The starting design is an antibody Fv set against the phosphocarrier protein HPr from Microbacteriaceae. Every structure here is a computed model, and every binding outcome is a prediction drawn from such models, not a measurement.

Target sequence: MTRASQTVVVVNPSGLHARPATELSRLAGSLESSVQIAARGRSVNGASVLGVMSLGIGRGDEIEVTCDGPTADIDLDTLITAVESGLGESLS

Starting design: VH: QVQLVESGGGVVQPGRSLRLSCAASGFTFSRYYMHWVRQAPGKGLEWVALILSKAGVSYYADSVKGRFTISRDNSKNTVYLQVNTLRAEDTALYYCARKIETSSTDDDYSLDYWGQGTLVTVSS VL: QSVLTQPPSVSAAPGQMVTISCSGSSSIFDGNTVSWYQHLPGTAPKLLIYDANKRASGIPDRFSGSKSGTSVTLGITGLQTGDEADYYCGTYDNSRITQVFGGGTKLTVL

Predicted structure:
């Protein structure tokens, strides 16, 4: 079992509101690894939109992304890149 | 052990450009956010720029916005600062620093390792 | 210019104790973590305290940090001549995704 994790800053102007939360959870659910998202002493299933939104993440907040599975390192890089890029929202 | 080594400083005339480099070793560079911080003679620390780990997204102090560009090459474990249109007030010792990585429950943005700095002197 | 306010200098004799305050006058200070850095002239700055009260690796326990509301304090007990340095508090401005430092405090050990 391979496990990889990294903290990442959420850069979205309104944080992980419904639209980017849905994209994060869609991406997490598409990956081979099981994905956990942690913040504020809580950990939720990354593939759960309601779970991710329940964390109450605003702009500039950190989340910890943890991937478990044979492709954990690659899947983590995919998720971190997506979060840093704004999960489909324009950052300019 | 963790090591950050800056280079590329020098004496230049106003309006000229320099490229600063920071070579990193002793840690998984591609997992860490990197910063530049400077200190002008007789002054305190001034934060300059931040680059995120993978997407190339960067943030700048207002004093350097539009003139400075931070970048990174994760294959070379190196972060760069392109300093353009230099002014006398850009004269400073430029430090490279690494953001601490802690548990997500801490939300910590501290800079846990720093280099020794590279000196930029803007003189006519 | 700095949104974090520190006294410009403090001094005490060897073996004594000092505290250095750091306060913010804006929302960037409230709700964010605070760090403390030691800067000995001619060396790299060194992280002393992160998350307001946690010592960085290798930092002796005579350095301590505390936070009460928007007021943050670095405490140094058992002062040594080698503690003579500049001390900076730092915090994160989450609205701009930027870092902020205090103006620094020069500690003199007399």
């Amino acid at each position: 079992m391979t496990r990889a994790s990294q903290t990442v800053v959420v850069v979205n102007p309104s944080g992980l509101h419904a639209r980017p939360a849905t994209e994060l959870s869609r991406l997490a659910g598409s990956l081979e690894s099981s994905v956990q998202i942690a913040a504020r002493g809580r950990s939720v299933n990354g593939a759960s939109v309601l779970g991710v939104m329940s964390l109450g993440i605003g702009r500039g907040d950190e989340i910890e992304v943890t991937c478990d599975g044979p492709t954990a390192d690659i899947d983590l890089d995919t998720l971190i890149t997506a979060v840093e890029s704004g999960l489909g929202e324009s950052l300019s | 052990q963790v090591q950050l080594v800056e280079s590329g400083g020098g004496v230049v005339q106003p309006g000229r450009s320099l490229r600063l480099s920071c070579a990193a070793s002793g840690f998984t560079f591609s997992r860490y956010y990197m910063h530049w911080v400077r200190q002008a003679p007789g002054k305190g620390l001034e934060w300059v720029a931040l680059i995120l780990s993978k997407a190339g997204v960067s943030y700048y102090a207002d004093s350097v916005k539009g003139r400075f560009t931070i970048s990174r090459d994760n294959s070379k474990n190196t972060v760069y600062l392109q300093v353009n249109t230099l002014r006398a007030e850009d004269t400073a010792l430029y430090y490279c620093a690494r953001k601490i990585e802690t548990s997500s429950t801490d939300d910590d943005y501290s800079l846990d390792y720093w280099g020794q700095g590279t000196l930029v002197t803007v003189s006519s | 210019q700095s949104v974090l306010t520190q006294p410009p200098s403090v001094s005490a004799a060897p073996g004594q104790m000092v505290t250095i305050s750091c306060s913010g006058s804006s929302s960037i200070f409230d709700g964010n973590t605070v760090s403390w850095y030691q800067h000995l002239p001619g060396t790299a700055p060194k992280l002393l305290i992160y998350d307001a009260n946690k010592r960085a690796s290798g930092i002796p326990d005579r350095f301590s940090g505390s936070k009460s509301g928007t007021s943050v304090t670095l405490g140094i007990t058992g002062l040594q001549t080698g503690d003579e340095a500049d001390y900076y508090c730092g915090t994160y401005d989450n609205s701009r995704i930027t870092q902020v430092f205090g103006g620094g405090t020069k500690l003199t050990v007399l």

Numbering runs sequentially along each chain, not by an antibody scheme. Heavy-chain L52, S53, K54 and A55, in CDR-H2, gather around E84 on a target helix, while heavy-chain Y33 links that glutamate to the target's strand residue V9. CDR-H3 meets the target around E62, which pairs with heavy-chain K99, and CDR-L3 covers target R59 and G60.

Light-chain Y92T: keep or toss? Toss; predicted binding worsens sharply. This CDR-L3 tyrosine rests on target G60 and hydrogen-bonds to its backbone. Glycine leaves the backbone accessible to a flat ring, and threonine is probably too short to reach it. The variant has no reliable modelled pose.

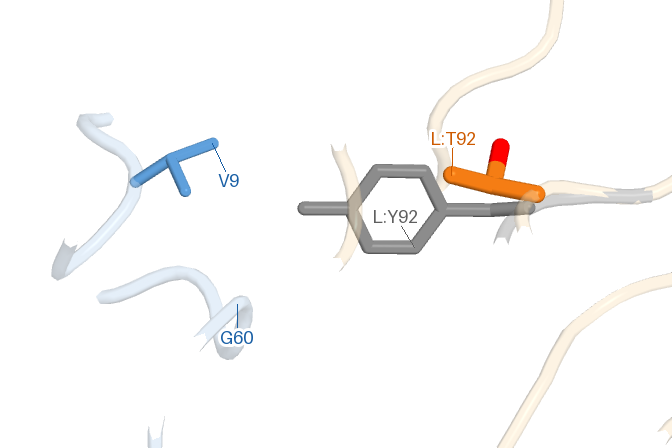
Light-chain Y92T is overlaid on the baseline pose near target V9 and G60, with the old side chain gray, the new one orange and target residues blue. In every panel, a dashed line is a polar contact in that particular model; the discussion ignores those that don't recur across predictions.

Does heavy-chain K54Y weaken the interaction? Yes, it is predicted to weaken it greatly. The lysine forms a salt bridge with target D77, hydrogen-bonds to Q6 and lies against I80, while its backbone bonds to E84. With tyrosine, no convincing complex emerges, plausibly because a rigid, neutral ring cannot replace a flexible chain with a positive tip.

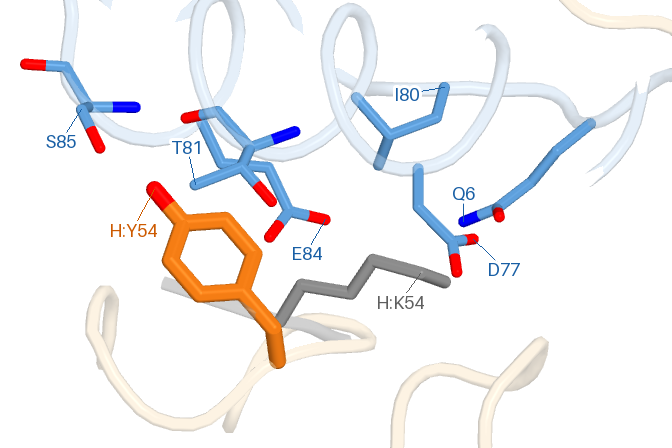
Heavy-chain K54Y is overlaid on the baseline pose beside target Q6, D77, I80 and E84.

What is the binding outcome of heavy-chain V57Y? Severely impaired binding, as modelled. This CDR-H2 valine only grazes target E84, yet the tyrosine variant cannot be placed with confidence. The bigger ring may crowd its neighbours, but the contacts do not explain the loss.

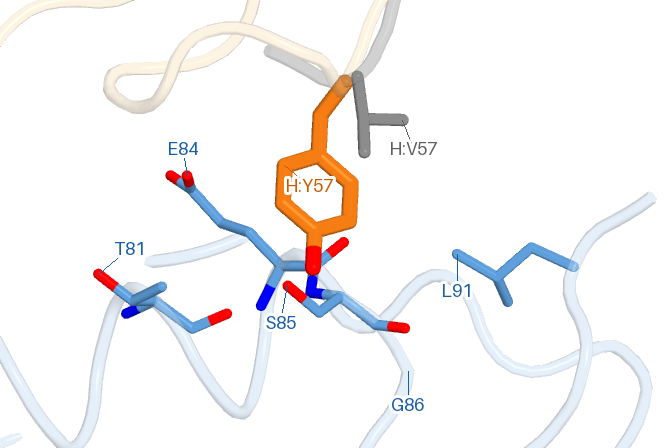
Heavy-chain V57Y is overlaid on the baseline pose near target T81, E84 and S85.

Do heavy-chain L52D and T102L together favour or disfavour binding? They strongly disfavour it in the prediction. L52 leans on target E84, and T102, in CDR-H3, just brushes target T7; with both swapped, the pose is uncertain. Aspartate beside a glutamate suggests charge repulsion, though this step cannot separate the two swaps.

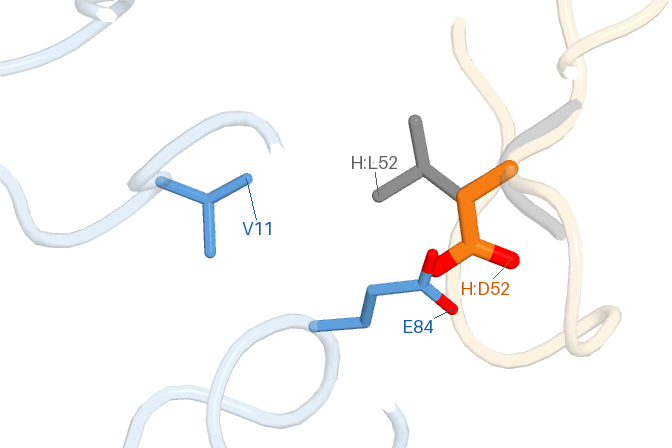
Heavy-chain L52D is overlaid on the baseline pose beside target V11 and E84.

Is heavy-chain K54I one to keep or toss? Toss; computed binding is far worse, with no dependable pose. Isoleucine offers hydrocarbon for target I80, but cannot make lysine's salt bridge to D77 or its hydrogen bond to Q6. As with tyrosine, hydrophobic bulk seems a poor substitute for the charged tip.

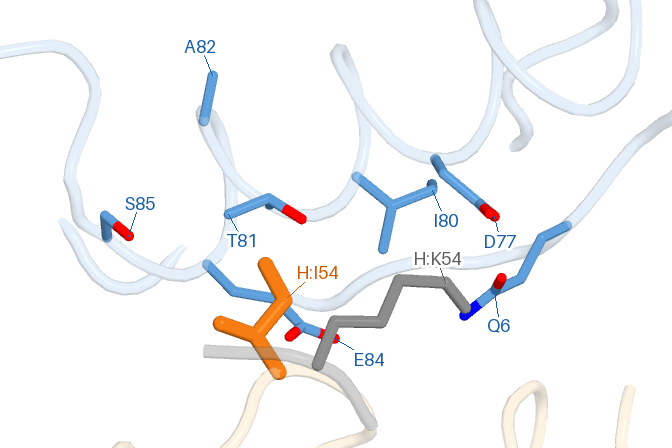
Heavy-chain K54I is overlaid on the baseline pose near target Q6, D77, I80 and E84.

Does heavy-chain S104A loosen the hold on the target? Yes, the predicted interaction is much weaker. This CDR-H3 serine sits against target A38 and E64, and the alanine variant finds no clear placement. Only a hydroxyl is removed, so it may help shape the loop or suit the polar surroundings; the packing alone does not account for so large an effect.

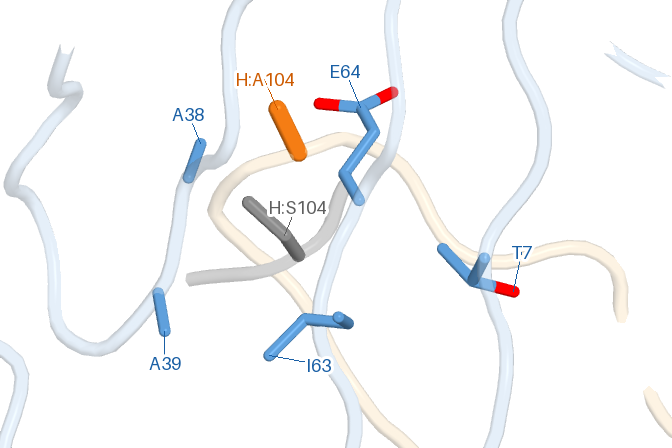
Heavy-chain S104A is overlaid on the baseline pose beside target A38 and E64.

How does binding fare with heavy-chain L52D and K54Q? It is predicted to be badly impaired, and no trustworthy pose remains. Glutamine can hydrogen-bond but cannot replace lysine's salt bridge to target D77, while aspartate puts an acid where leucine meets target E84. Both make CDR-H2 more negative opposite an acidic helix, a likely mismatch, although neither is tested alone.

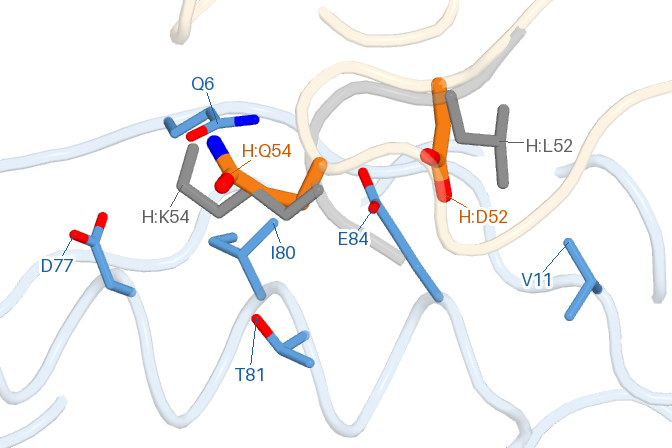
Heavy-chain L52D and K54Q are overlaid on the baseline pose near target Q6, V11, D77 and E84.

Is binding favoured or disfavoured by heavy-chain E101Q with S103T? Favoured, according to the prediction, and this CDR-H3 pair enters the baseline, the best design so far. E101 only skims target S5, Q6 and T7, whereas Q101 hydrogen-bonds to the T7 backbone. S103 has no steady contact, and T103 lightly touches target E64. An amide can donate a hydrogen bond and sheds a negative charge near an acidic surface, which may explain the gain, but the credit belongs to the pair.

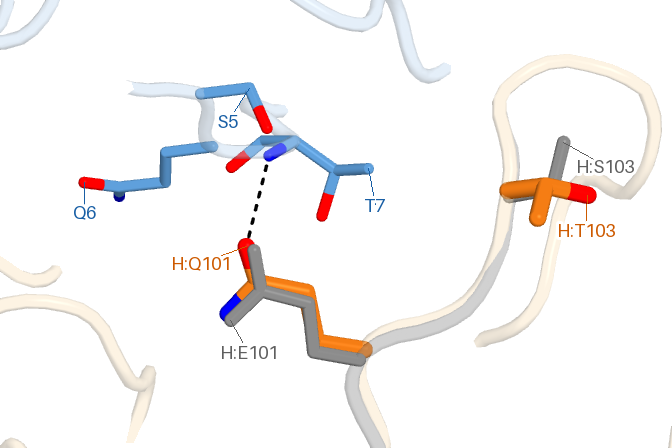
Heavy-chain E101Q and S103T are shown with target S5, Q6 and T7.

Heavy-chain Y33W plus D108F, on this new baseline: keep or toss? Toss; expected binding falls steeply, and the pose is unresolved. Y33, in CDR-H1, lies against target V8, V9 and E84, hydrogen-bonding to E84 and the V9 backbone. D108, in CDR-H3, bonds to target E62 through its own backbone. Tryptophan is larger than tyrosine and lacks its hydroxyl, so it may fit poorly, but either swap could contribute.

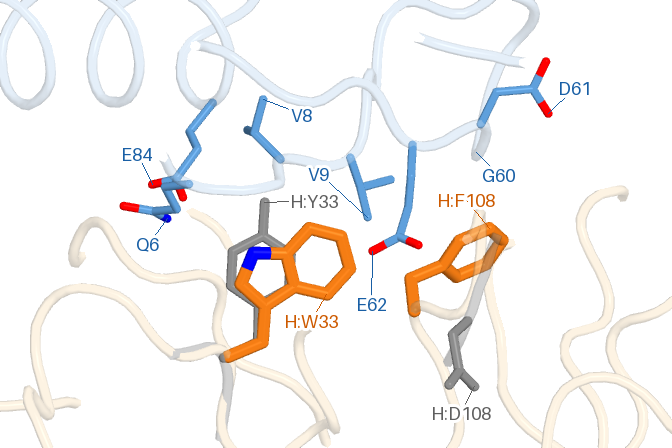
Heavy-chain Y33W and D108F are overlaid on the baseline pose near target V8, V9, E62 and E84.

Do heavy-chain S53V and light-chain S95D weaken the interaction? Yes, by a wide predicted margin. Valine keeps the backbone bond to target E84 but loses serine's side-chain hydrogen bonds to Q6 and E84. Light-chain D95 retains the backbone bond to target R59. Elsewhere, heavy-chain R31 loses a salt bridge to target D73, and heavy-chain K54 and Q101 lose their bonds to target Q6 and T7, though heavy-chain S104 gains one to target E64. The missing hydroxyl at heavy-chain 53 may unsettle a wider network, but the swaps are not separated.

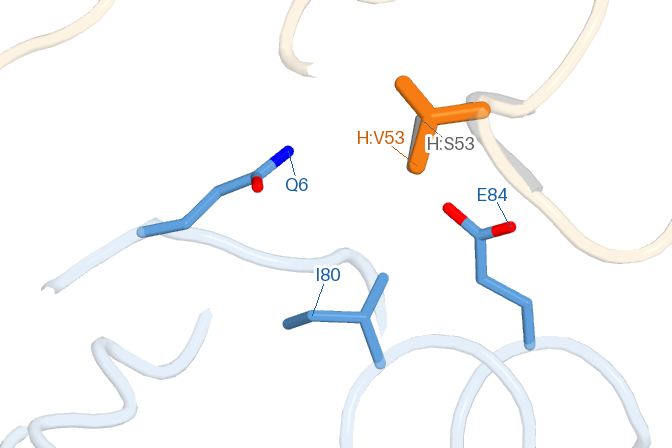
Heavy-chain S53V is shown with target Q6, I80 and E84.

What becomes of binding with heavy-chain D108V? It is about unchanged in the prediction, so the baseline stays. The backbone hydrogen bond to target E62 gives way to a glancing contact, suggesting that neither this bond nor the aspartate side chain is essential.

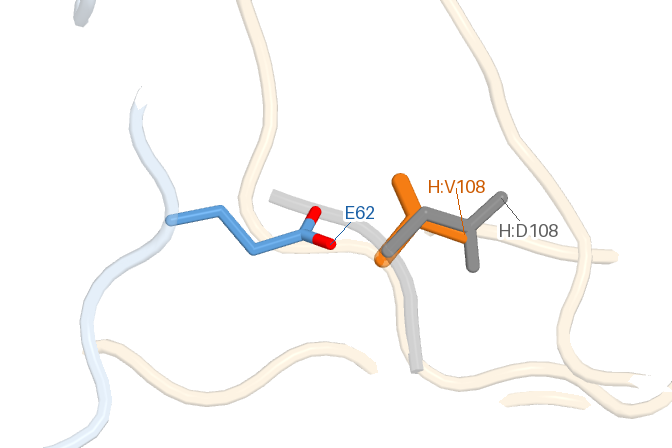
Heavy-chain D108V is shown with target E62.

Does heavy-chain Y33V favour or disfavour binding? It heavily disfavours modelled binding and leaves no credible pose. Valine has neither the ring that covers target V8, V9 and E84 nor the hydroxyl that bonds to V9 and E84. Tyrosine's combination of reach and polarity appears to matter, which also fits the step containing tryptophan.

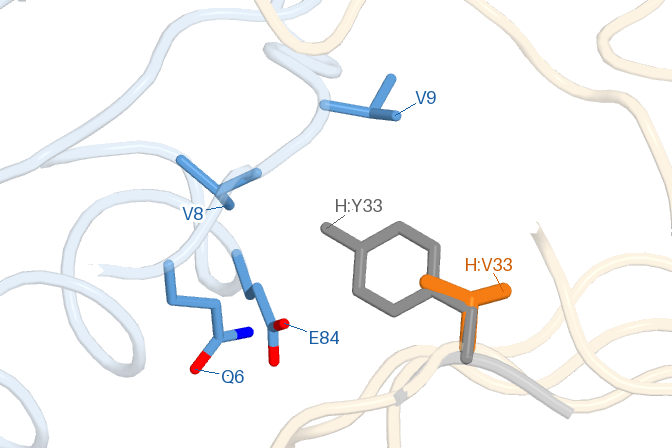
Heavy-chain Y33V is overlaid on the baseline pose beside target V8, V9 and E84.

Should light-chain N94K be kept or tossed? Kept; predicted binding improves, and the swap joins the baseline. Like asparagine, this CDR-L3 lysine rests on target G60, but it adds a salt bridge to D61. That attraction seems to outweigh its closeness to the positive target R40.

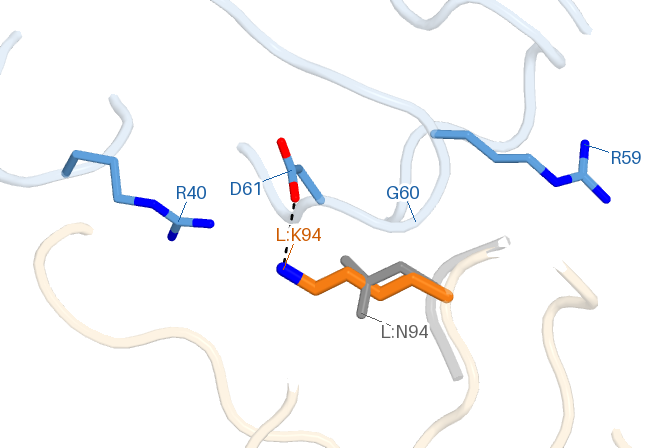
Light-chain N94K is shown with target R40, R59, G60 and D61.

Does heavy-chain D108H weaken the interaction? No, the computed interaction is essentially unaffected, and the swap is not carried forward. Histidine preserves the backbone bond to target E62, while a backbone bond between heavy-chain S104 and target R40 disappears. Together with the valine result, this points to a fairly tolerant position.

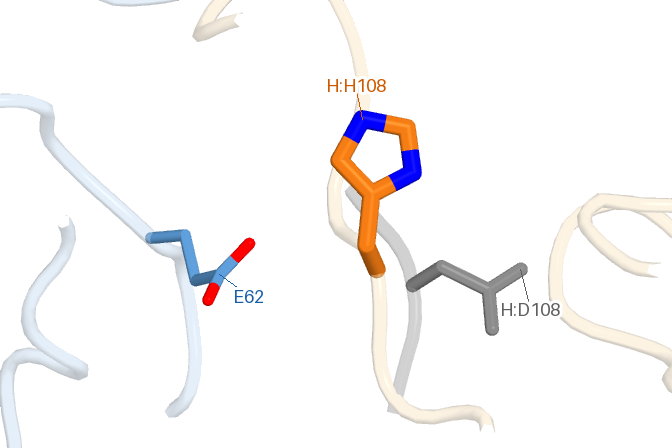
Heavy-chain D108H is shown with target E62.

What is the outcome of heavy-chain L52F? Improved binding is predicted, and the baseline takes up the swap. Leucine lies against target E84; phenylalanine keeps that contact and also reaches V9 and V11, while heavy-chain Y33 picks up packing against target E84. The ring probably helps by covering the two valines without bringing a negative charge to the glutamate, as aspartate would.

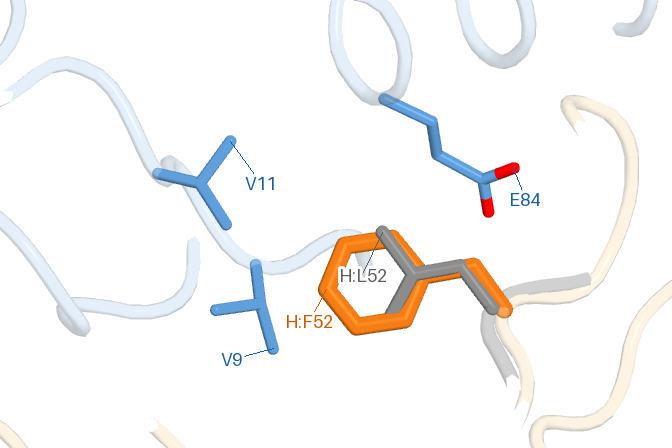
Heavy-chain L52F is shown with target V9, V11 and E84.

Which design comes out best? The one carrying heavy-chain L52F, E101Q and S103T with light-chain N94K. It has a confidently modelled interface and is predicted to bind far better than the start.

Final design: VH: QVQLVESGGGVVQPGRSLRLSCAASGFTFSRYYMHWVRQAPGKGLEWVALIFSKAGVSYYADSVKGRFTISRDNSKNTVYLQVNTLRAEDTALYYCARKIQTTSTDDDYSLDYWGQGTLVTVSS VL: QSVLTQPPSVSAAPGQMVTISCSGSSSIFDGNTVSWYQHLPGTAPKLLIYDANKRASGIPDRFSGSKSGTSVTLGITGLQTGDEADYYCGTYDKSRITQVFGGGTKLTVL

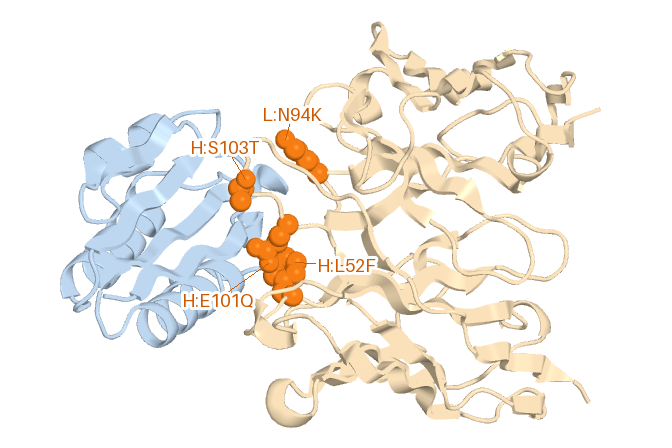
The whole final complex is shown with the target pale blue, the binder pale orange and the side chains that differ from the start as orange spheres.

So what does this target want from a binder? The predictions favour hydrogen-bond donors around target E84 and Q6, with tyrosine at heavy-chain 33 and probably serine at heavy-chain 53, beside an aromatic ring at heavy-chain 52 that covers target V9 and V11. They favour positive partners for the target's acids: lysine at heavy-chain 54 for D77 and at light-chain 94 for D61, alongside the untested heavy-chain K99 at E62. Exposed target backbone suits tyrosine at light-chain 92 and glutamine at heavy-chain 101, the latter tested only with threonine at 103.

Heavy-chain 108 tolerates valine or histidine, but the predictions argue against removing the charge at heavy-chain 54, shrinking either of those tyrosines and, less certainly, placing an acid beside target E84. They also disfavour tyrosine at heavy-chain 57 and alanine at heavy-chain 104, so a modest contact does not mean a position is free to change.